Student: The target is a GFA family protein from Pseudomonadota, with this sequence: MPSHQPLACACGQVRLTATGQPIATVECCCDSCRKAGAMLQSLPRAPEVLGPHGQTLFVMHRKDRVSIDAGHSMLRALRLSSRGGSRRVLAGCCNTPLFLEFSGGHWLSLYGLL

The starting antibody Fv, numbered sequentially along each chain, is: VH: QVQLQESGPGLVKPSETLSLTCTVSGFLVSKHNWHWVRQAPGKGLEWLGVIFKAIGFLYNTPFTSRLTISVDTSKNQFSLKLSSVTAADTAVYYCARQHKDAFDHWGQGTLVTVSS VL: EIVLTQSPDFQSVTPKEKVTITCRASQSVDNYLHWYQQKPDQSPKLLIKHATTLVSGIPSRFSGSGSGTDFTLTINSLEAEDAATYYCQQSLIVLLTFGQGTKLEIK

The predicted pose of the binder on its target:
């Protein structure tokens, strides 16, 4: 029986719940994810994002099955293009990466480090 | 000799777009993190946004819908556009380099006045 | 958002005196706290990085202390050219914030 999974940023101020089974678990090695991972993990106190081979682990969930339970005001978006349709969202309180979102997609790619 | 120089129109009409360019010499824009900071007359410093090594962008929350930061690596420049300006956007605008977390180099600043 | 509250907002000071300026963060910023000096009609100038590290070329009368939420900038023997506005700034949290500033004037 799928149940809710509570998730939090490193300092606990941002909390999320993912309900049900993931759509997929993927390791992405594309140029964009390598660049974004390098930037995200360079922030103060940020966790490692890239694995030893430059991979980023994502756990994909439906957007309507992920809720922000606390700390919505702490969310910050990193974009690799000023006009791009994707954003990487982090917890601005502790620089924990949370998810990758595409504007036209119906899923969120949650960072596996959560 | 390291220099950052802001340039752009000093007067902008309300509802129009404020556009500024920071020209960088002595550093490659692609190798560092660059910020825009503004200061309304008689007021404190307000952080607007950052470009990470010419690749990624992040904006302060109040400006998310109006602010665009862009980069031209061939000219070693980065730029700011702020749309739908009002008198509240009148300020001195600074560009700055972030090195080891702190802003160690600043442009001289350019005053932009929003007035009819 | 991390709010940085400086004290005092304004202080009229006598040359040669010791001056302290405080900066209080609304949550811990560890040592990711920096101090800037801004003279009238000039750009800000970095004085102290990471709470305590004096930047090369800054006079040794300037020092910084503190960590976490409470920080202090000290000028041990004030000089006339130190009349300026001083800002603290945190860099731990991605939305970077500045304190409201402390203006020092010479009596």
């Amino acid at each position: 029986m799928p149940s809710h999974q509570p998730l939090a940023c490193a300092c606990g101020q941002v909390r999320l719940t993912a309900t049900g089974q993931p759509i997929a678990t993927v390791e992405c090695c594309c140029d964009s994810c390598r660049k974004a991972g390098a930037m995200l993990q360079s922030l103060p106190r940020a966790p490692e994002v890239l694995g030893p081979h430059g991979q980023t682990l994502f756990v994909m969930h439906r957007k309507d099955r992920v809720s922000i339970d606390a700390g919505h005001s702490m969310l910050r978006a990193l974009r690799l293009s000023s006009r791009g349709g994707s954003r990487r969202v982090l917890a601005g309180c502790c620089n924990t990466p949370l998810f990758l979102e595409f504007s036209g997609g119906h899923w969120l790619s949650l960072y596996g480090l959560l | 000799q390291v220099q950052l120089q802001e340039s752009g129109p000093g007067l902008v009409k309300p509802s129009e777009t404020l556009s500024l360019t920071c020209t960088v010499s002595g550093f490659l824009v692609s190798k560092h993190n660059w910020h825009w900071v503004r200061q309304a007359p008689g007021k404190g410093l307000e952080w607007l946004g950052v470009i990470f090594k010419a690749i990624g962008f992040l904006y302060n929350t109040p400006f998310t819908s109006r602010l665009t930061i862009s980069v031209d690596t061939s000219k070693n420049q980065f730029s700011l556009k702020l749309s739908s300006v009002t008198a509240a956007d009148t300020a001195v605008y600074y560009c700055a380099r972030q090195h080891k977390d702190a802003f160690d180099h600043w442009g001289q600043g350019t005053l932009v006045t929003v007035s009819s | 958002e991390i709010v940085l509250t400086q004290s005092p907002d304004f202080q009229s000071v006598t040359p040669k005196e010791k001056v302290t300026i405080t900066c209080r963060a609304s949550q811990s910023v560890d040592n990711y706290l920096h101090w800037y000096q801004q003279k009238p009609d000039q750009s800000p100038k970095l004085l102290i990085k990471h709470a305590t590290t004096l930047v090369s070329g800054i006079p040794s009368r300037f020092s910084g202390s503190g960590s976490g939420t409470d920080f202090t900038l000290t000028i041990n023997s004030l000089e006339a050219e130190d009349a300026a506005t001083y800002y603290c700034q945190q860099s731990l949290i991605v939305l970077l914030t500045f304190g409201q500033g402390t203006k020092l004037e010479i009596k």

Tutor: Every structure and every shift in binding here is a prediction, not a measurement.

Student: What happens with heavy I55Y, heavy F57D and light L95Y together?

Tutor: This mutant ranks worse, so the start remains the parent sequence. In the parent, heavy I55 lies against target K35 and M39, and light L95 against target R76. Heavy F57 touches target L80 and S81 while hydrogen bonding, backbone to backbone, with target R79. The mutant cannot be placed reliably on the target, so no single change can be blamed.

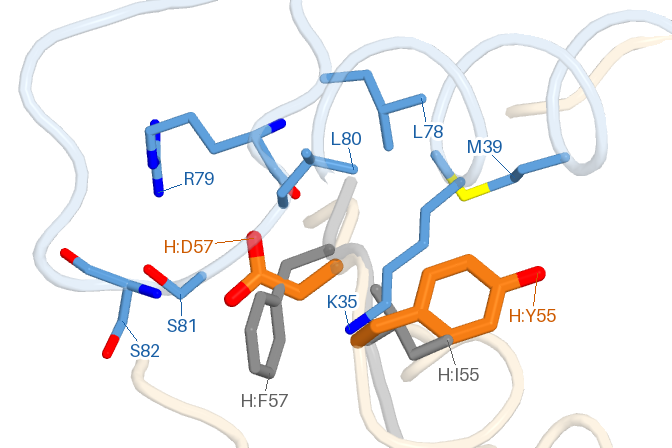
Heavy F57D and I55Y near target K35, M39 and R79, with old side chains gray, new ones orange and target residues blue. The close-ups each come from a single predicted structure, whose polar contacts are dashed; some don't hold up in repeat predictions, and the text doesn't count them.

Student: What about heavy L58I with heavy Y59F?

Tutor: It ranks about the same, and neither change is kept. Heavy 58 trades a contact with target A77 for one with L78, while heavy 59 loses only a glancing touch on target S82. Swapping one small nonpolar contact for another plausibly leaves the balance even.

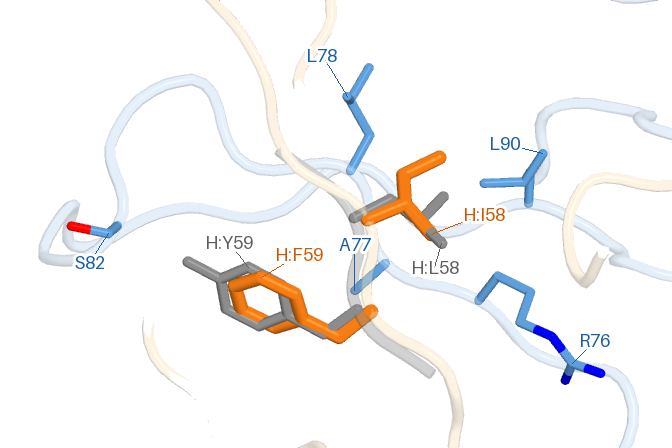
Heavy L58I and Y59F beside target A77, L78 and S82.

Student: And heavy I55E with heavy D101H?

Tutor: That pair is expected to enhance affinity, and both changes join the parent sequence. Heavy E55 still rests against target K35 and M39, and its carboxylate adds a salt bridge to the lysine. Heavy H101 settles onto target P44, which the aspartate hardly reaches. Either gain could account for the result.

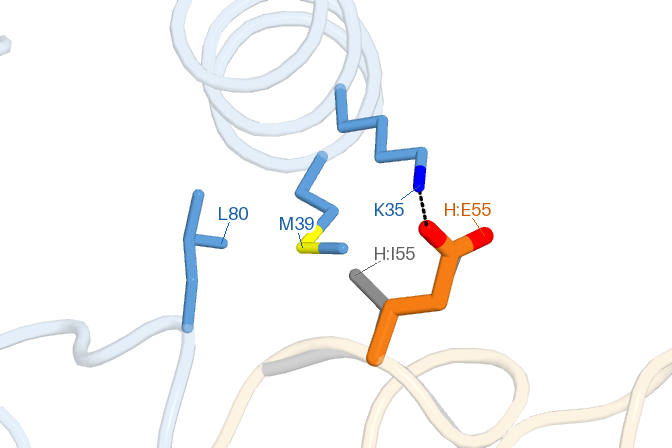
Heavy I55E with target K35, M39 and L80.

Student: How does the combination of heavy F57T, heavy H101G and light L92A fare?

Tutor: It is strongly disfavored by the calculation and is dropped. Glycine removes the ring that meets target P44, alanine shortens the side chain lying on target R45, and threonine replaces the ring beside target L80 and S81. That may be too much lost packing at once, but there is no dependable model of the complex to confirm it.

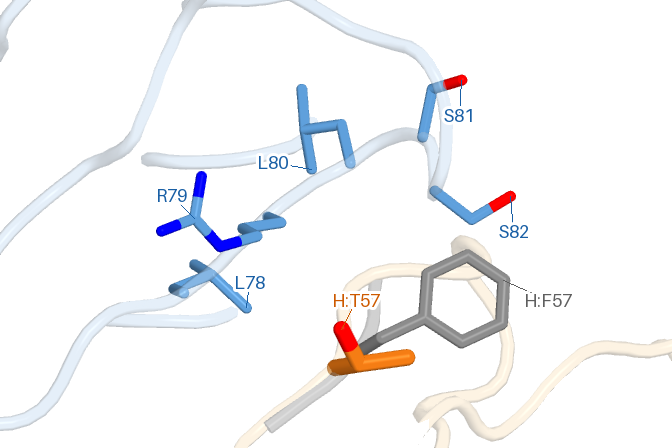
Heavy F57T alongside target L78 through S82.

Student: Suppose light L92A comes with heavy G56L instead.

Tutor: This mutant ranks better and becomes the parent sequence. Heavy G56 only skims the surface, whereas leucine nestles among target A36, M39, L78 and L80. Light A92 gives up packing against target R45 but keeps its backbone hydrogen bond to target N95. Elsewhere, light S28 gains a backbone hydrogen bond to target R45, and heavy E55 loses its salt bridge. Covering the hydrophobic patch is a likely source of the gain, though neither change is tested alone.

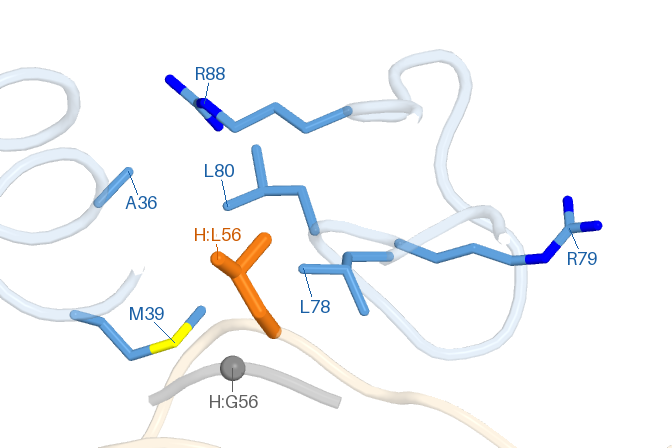
Heavy G56L among target A36, M39, L78 and L80.

Student: What does light L95F do by itself?

Tutor: It is expected to reduce affinity sharply, so leucine stays. Light L95 leans on target R76, and with phenylalanine no convincing bound arrangement emerges. The site may lack room for a rigid ring, which would also fit the earlier mutant containing light L95Y.

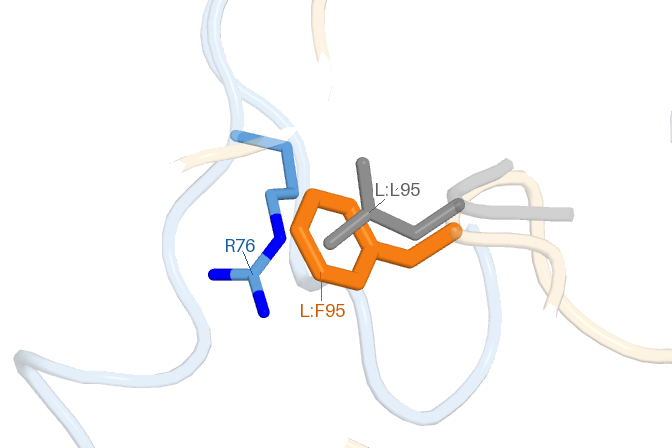
Light L95F next to target R76.

Student: And light S28W?

Tutor: Predicted affinity is essentially unchanged, and serine is retained. Both residues hydrogen bond to target R45 through their backbone, so the side chain probably matters little.

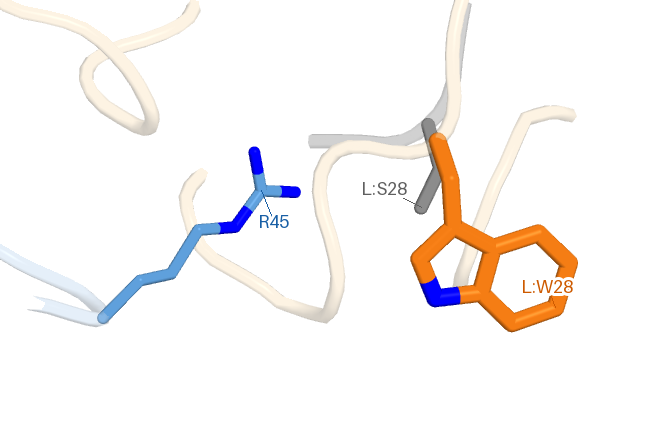
Light S28W next to target R45.

Student: What comes of heavy F57I, light Y32Q and light I93V?

Tutor: The calculation has no real preference, so the parent sequence stands. Heavy I57 loses contact with target L80 but holds the backbone bond to target R79. Light Q32 still meets target P44, and light V93 still meets target G92 and C93. Gains elsewhere, including a backbone hydrogen bond from heavy A54 to target S81, may offset the smaller side chains.

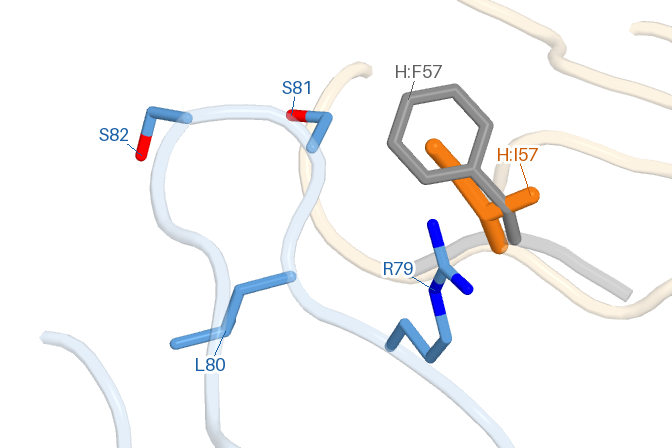
Heavy F57I with target R79, L80 and S81.

Student: How about heavy F57H with light V94S?

Tutor: That ranks far worse and is set aside. In the parent, light V94 sits among target L43, R76 and L90, with a backbone hydrogen bond to target N95. A small polar serine may suit those greasy leucines poorly. However, the mutant's binding geometry is uncertain, and the histidine could also disturb the pairing with target R79.

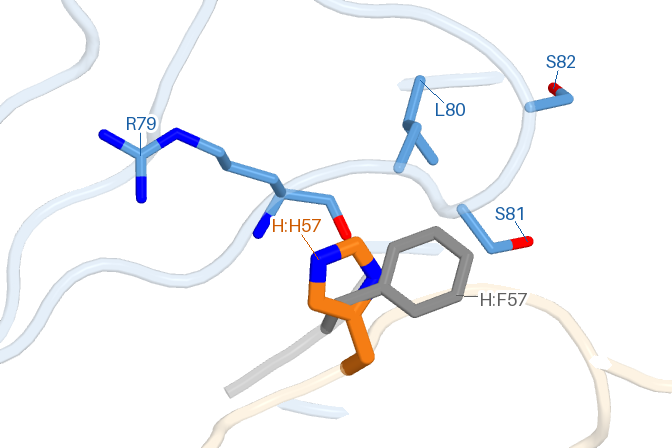
Heavy F57H beside target R79 through S82.

Student: And light V94I with light Y32F?

Tutor: This mutant ranks level with the parent sequence, which is kept. Light F32 contacts target P44 as tyrosine does, suggesting that the hydroxyl is dispensable. Light I94 preserves valine's contacts and also reaches target L78, but heavy F52 loses target L43, so the extra carbon seems merely to redistribute packing.

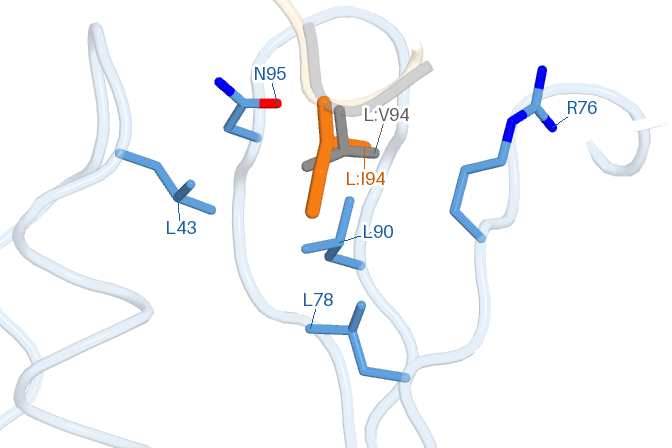
Light V94I among target L43, R76, L78 and L90.

Student: What is the effect of light L95A?

Tutor: It is disfavored by the calculation and is not adopted. Alanine scarcely reaches target R76, and neighboring light V94 loses its contacts with target L43, L90 and N95. Heavy E55 regains its salt bridge, evidently without compensating. Since both alanine and phenylalanine fare worse, leucine appears to offer a suitable size for holding this loop in place.

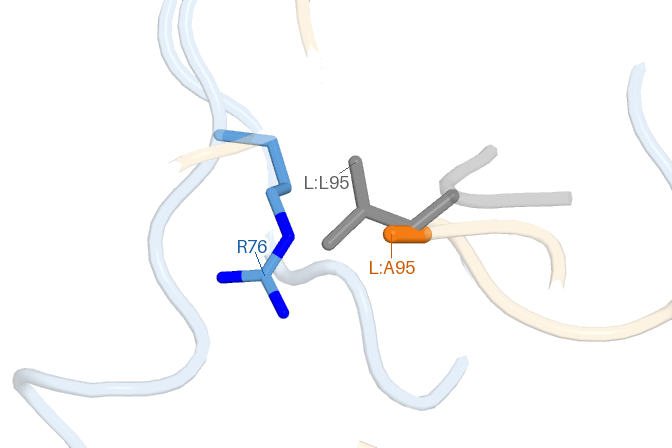
Light L95A beside target R76.

Student: What about heavy F52P and heavy L56R?

Tutor: Together they are expected to reduce affinity greatly, and both are discarded. In the parent, heavy F52 covers target M39 and L43, and heavy L56 covers the adjoining hydrophobic patch. Proline removes the aromatic ring and may distort the loop, while arginine brings a charge to a nonpolar surface. Both explanations are inferences, as the mutant yields no trustworthy complex.

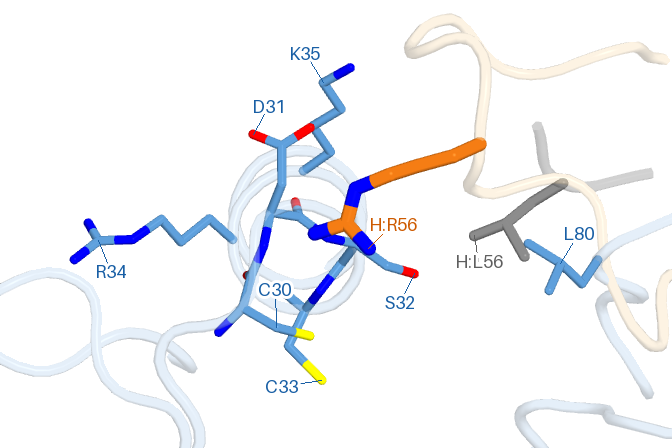
Heavy L56R, overlaid on the parent's pose, near target C30 through K35 and L80.

Student: How does light S91L compare?

Tutor: It ranks worse, so the parent sequence is unchanged. Either residue only grazes target P44, and direct contacts do not explain the result. Heavy F52 loses target L43 and light V94 loses target R76, hinting that the added bulk shifts its neighbors.

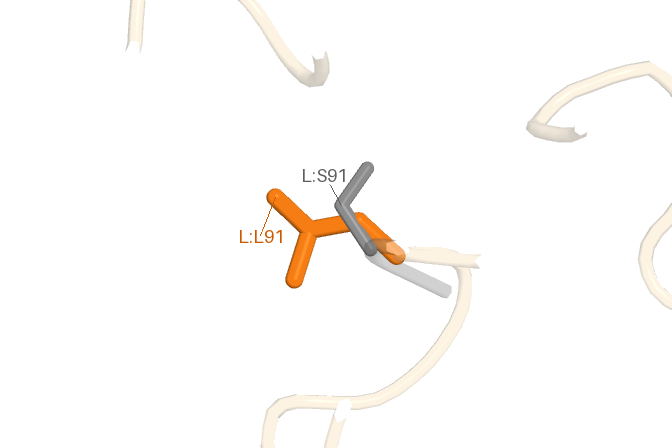
Light S91L, with no target residue close enough to be drawn.

Student: And light I93D?

Tutor: This change is strongly favored by the calculation and enters the parent sequence. Isoleucine lies against target G92 and C93. Aspartate keeps the G92 contact and forms a salt bridge with target R76. Pairing with that positive charge probably drives the gain, even though light V94 loses its contact with target L90 and its hydrogen bond to target N95.

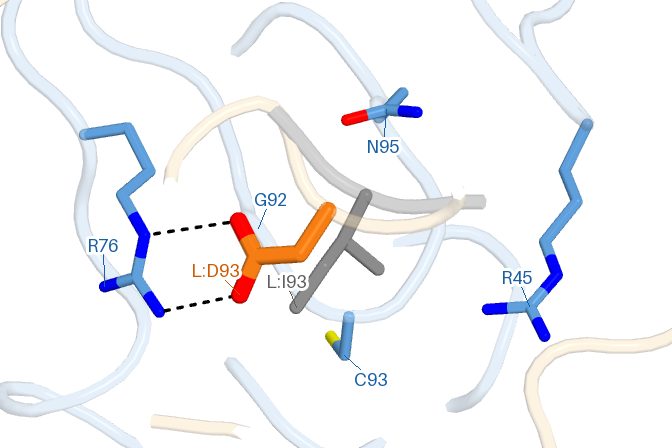
Light I93D with target R76, G92 and C93.

Student: What happens with heavy F57T, light V29Y and light S91G?

Tutor: The trio is expected to enhance affinity, and all three carry forward. Heavy T57 retains the backbone pairing with target R79 and adds a hydrogen bond to that residue's backbone, as a hydroxyl can and a phenyl ring cannot. Light 29 and 91 stay at the fringe of target R45 and P44, respectively, while light Y32 gains contact with R45. The new bond is a plausible cause, but it is not isolated, and heavy F57T also appears in a mutant that ranks far worse.

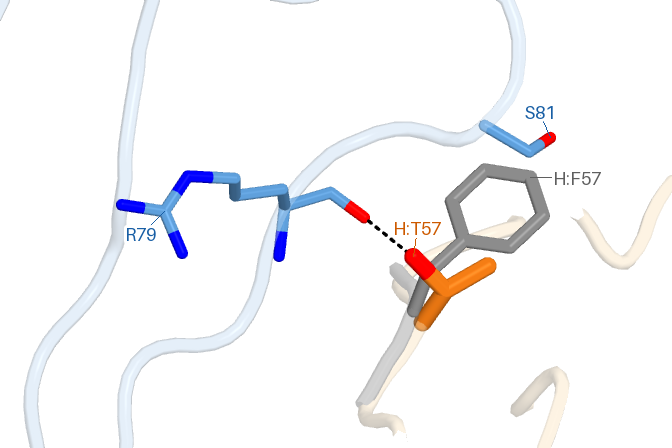
Heavy F57T with target R79 and S81.

Student: What does heavy H101F give?

Tutor: No appreciable shift in affinity is predicted, so histidine remains. Phenylalanine keeps the contact with target P44 and extends to target L43. Either ring seems adequate here.

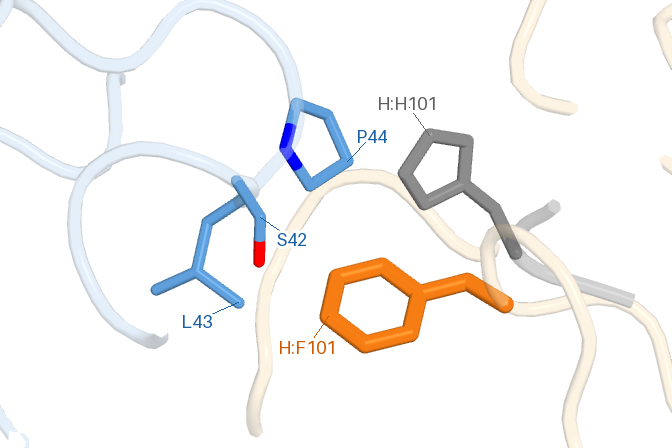
Heavy H101F near target S42, L43 and P44.

Student: And heavy I51H?

Tutor: It ranks about even and is not kept. Histidine hydrogen bonds to target S81, which isoleucine only brushes, and the backbone of heavy E55 bonds there too. Heavy L56, however, loses touch with target R79. The new polar bonds may do little more than replace bonds to water.

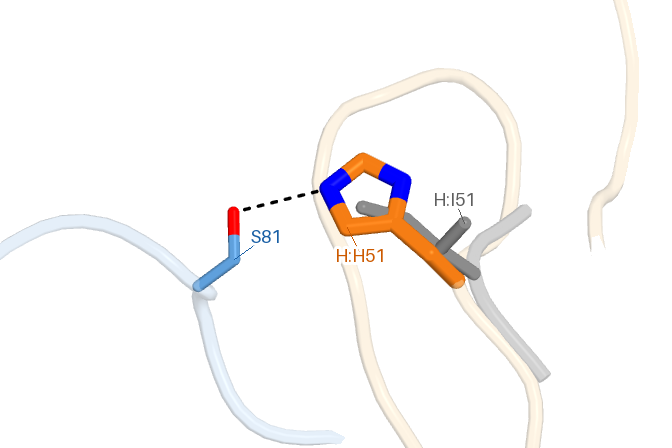
Heavy I51H beside target S81.

Student: How does light Y32R fare?

Tutor: It ranks far worse, and tyrosine stays. Light Y32 lies against target P44 and R45. Arginine keeps the proline contact but puts a positive charge close to R45, whose hydrogen bond to the antibody backbone moves from light S28 to light A92. Repulsion is the likely reason, since neutral glutamine and phenylalanine are tolerated in earlier mutants.

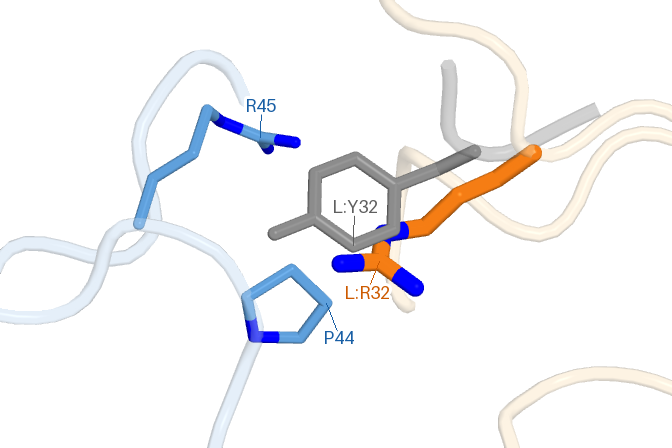
Light Y32R with target P44 and R45.

Student: Which design ranks best overall?

Tutor: The one carrying heavy I55E, G56L, F57T and D101H with light V29Y, S91G, L92A and I93D. It ranks far better than the start, and its interface is modelled with confidence.

Its sequence is: VH: QVQLQESGPGLVKPSETLSLTCTVSGFLVSKHNWHWVRQAPGKGLEWLGVIFKAELTLYNTPFTSRLTISVDTSKNQFSLKLSSVTAADTAVYYCARQHKHAFDHWGQGTLVTVSS VL: EIVLTQSPDFQSVTPKEKVTITCRASQSYDNYLHWYQQKPDQSPKLLIKHATTLVSGIPSRFSGSGSGTDFTLTINSLEAEDAATYYCQQGADVLLTFGQGTKLEIK

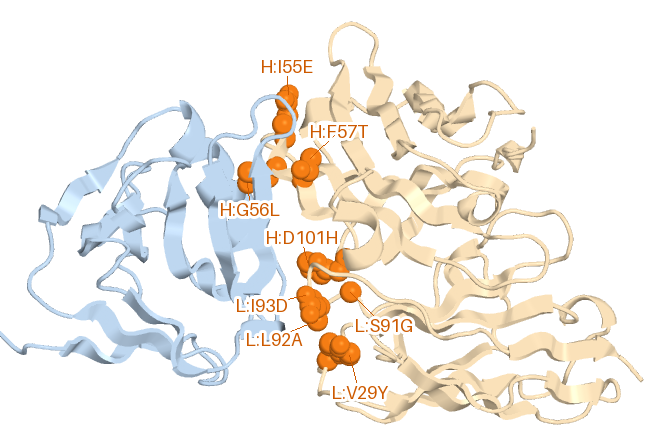
The whole final complex, with the target pale blue, the binder pale orange and side chains that differ from the start as orange spheres.

Student: So what does this target want from a binder?

Tutor: The predictions favor nonpolar packing flanked by acids that meet the target's arginines. The clearest single gain is light D93 opposite target R76, and light D30 similarly pairs with target R45. Hydrophobic side chains at heavy 52, 56 and 58 and light 94 cover target A36, M39, L43, L78 and L80, with leucine preferred at light 95. Heavy 57 pairs with the backbone of target R79, where threonine can add a hydrogen bond. Target P44 is suited by a ring at heavy 101 and a neutral residue at light 32.

The calculation disfavors a positive charge beside target R45, an aromatic ring or alanine at light 95, and leucine's bulk at light 91. Less certainly, because the evidence comes from combined changes, it also disfavors proline, charged or polar replacements for the residues covering the hydrophobic patch.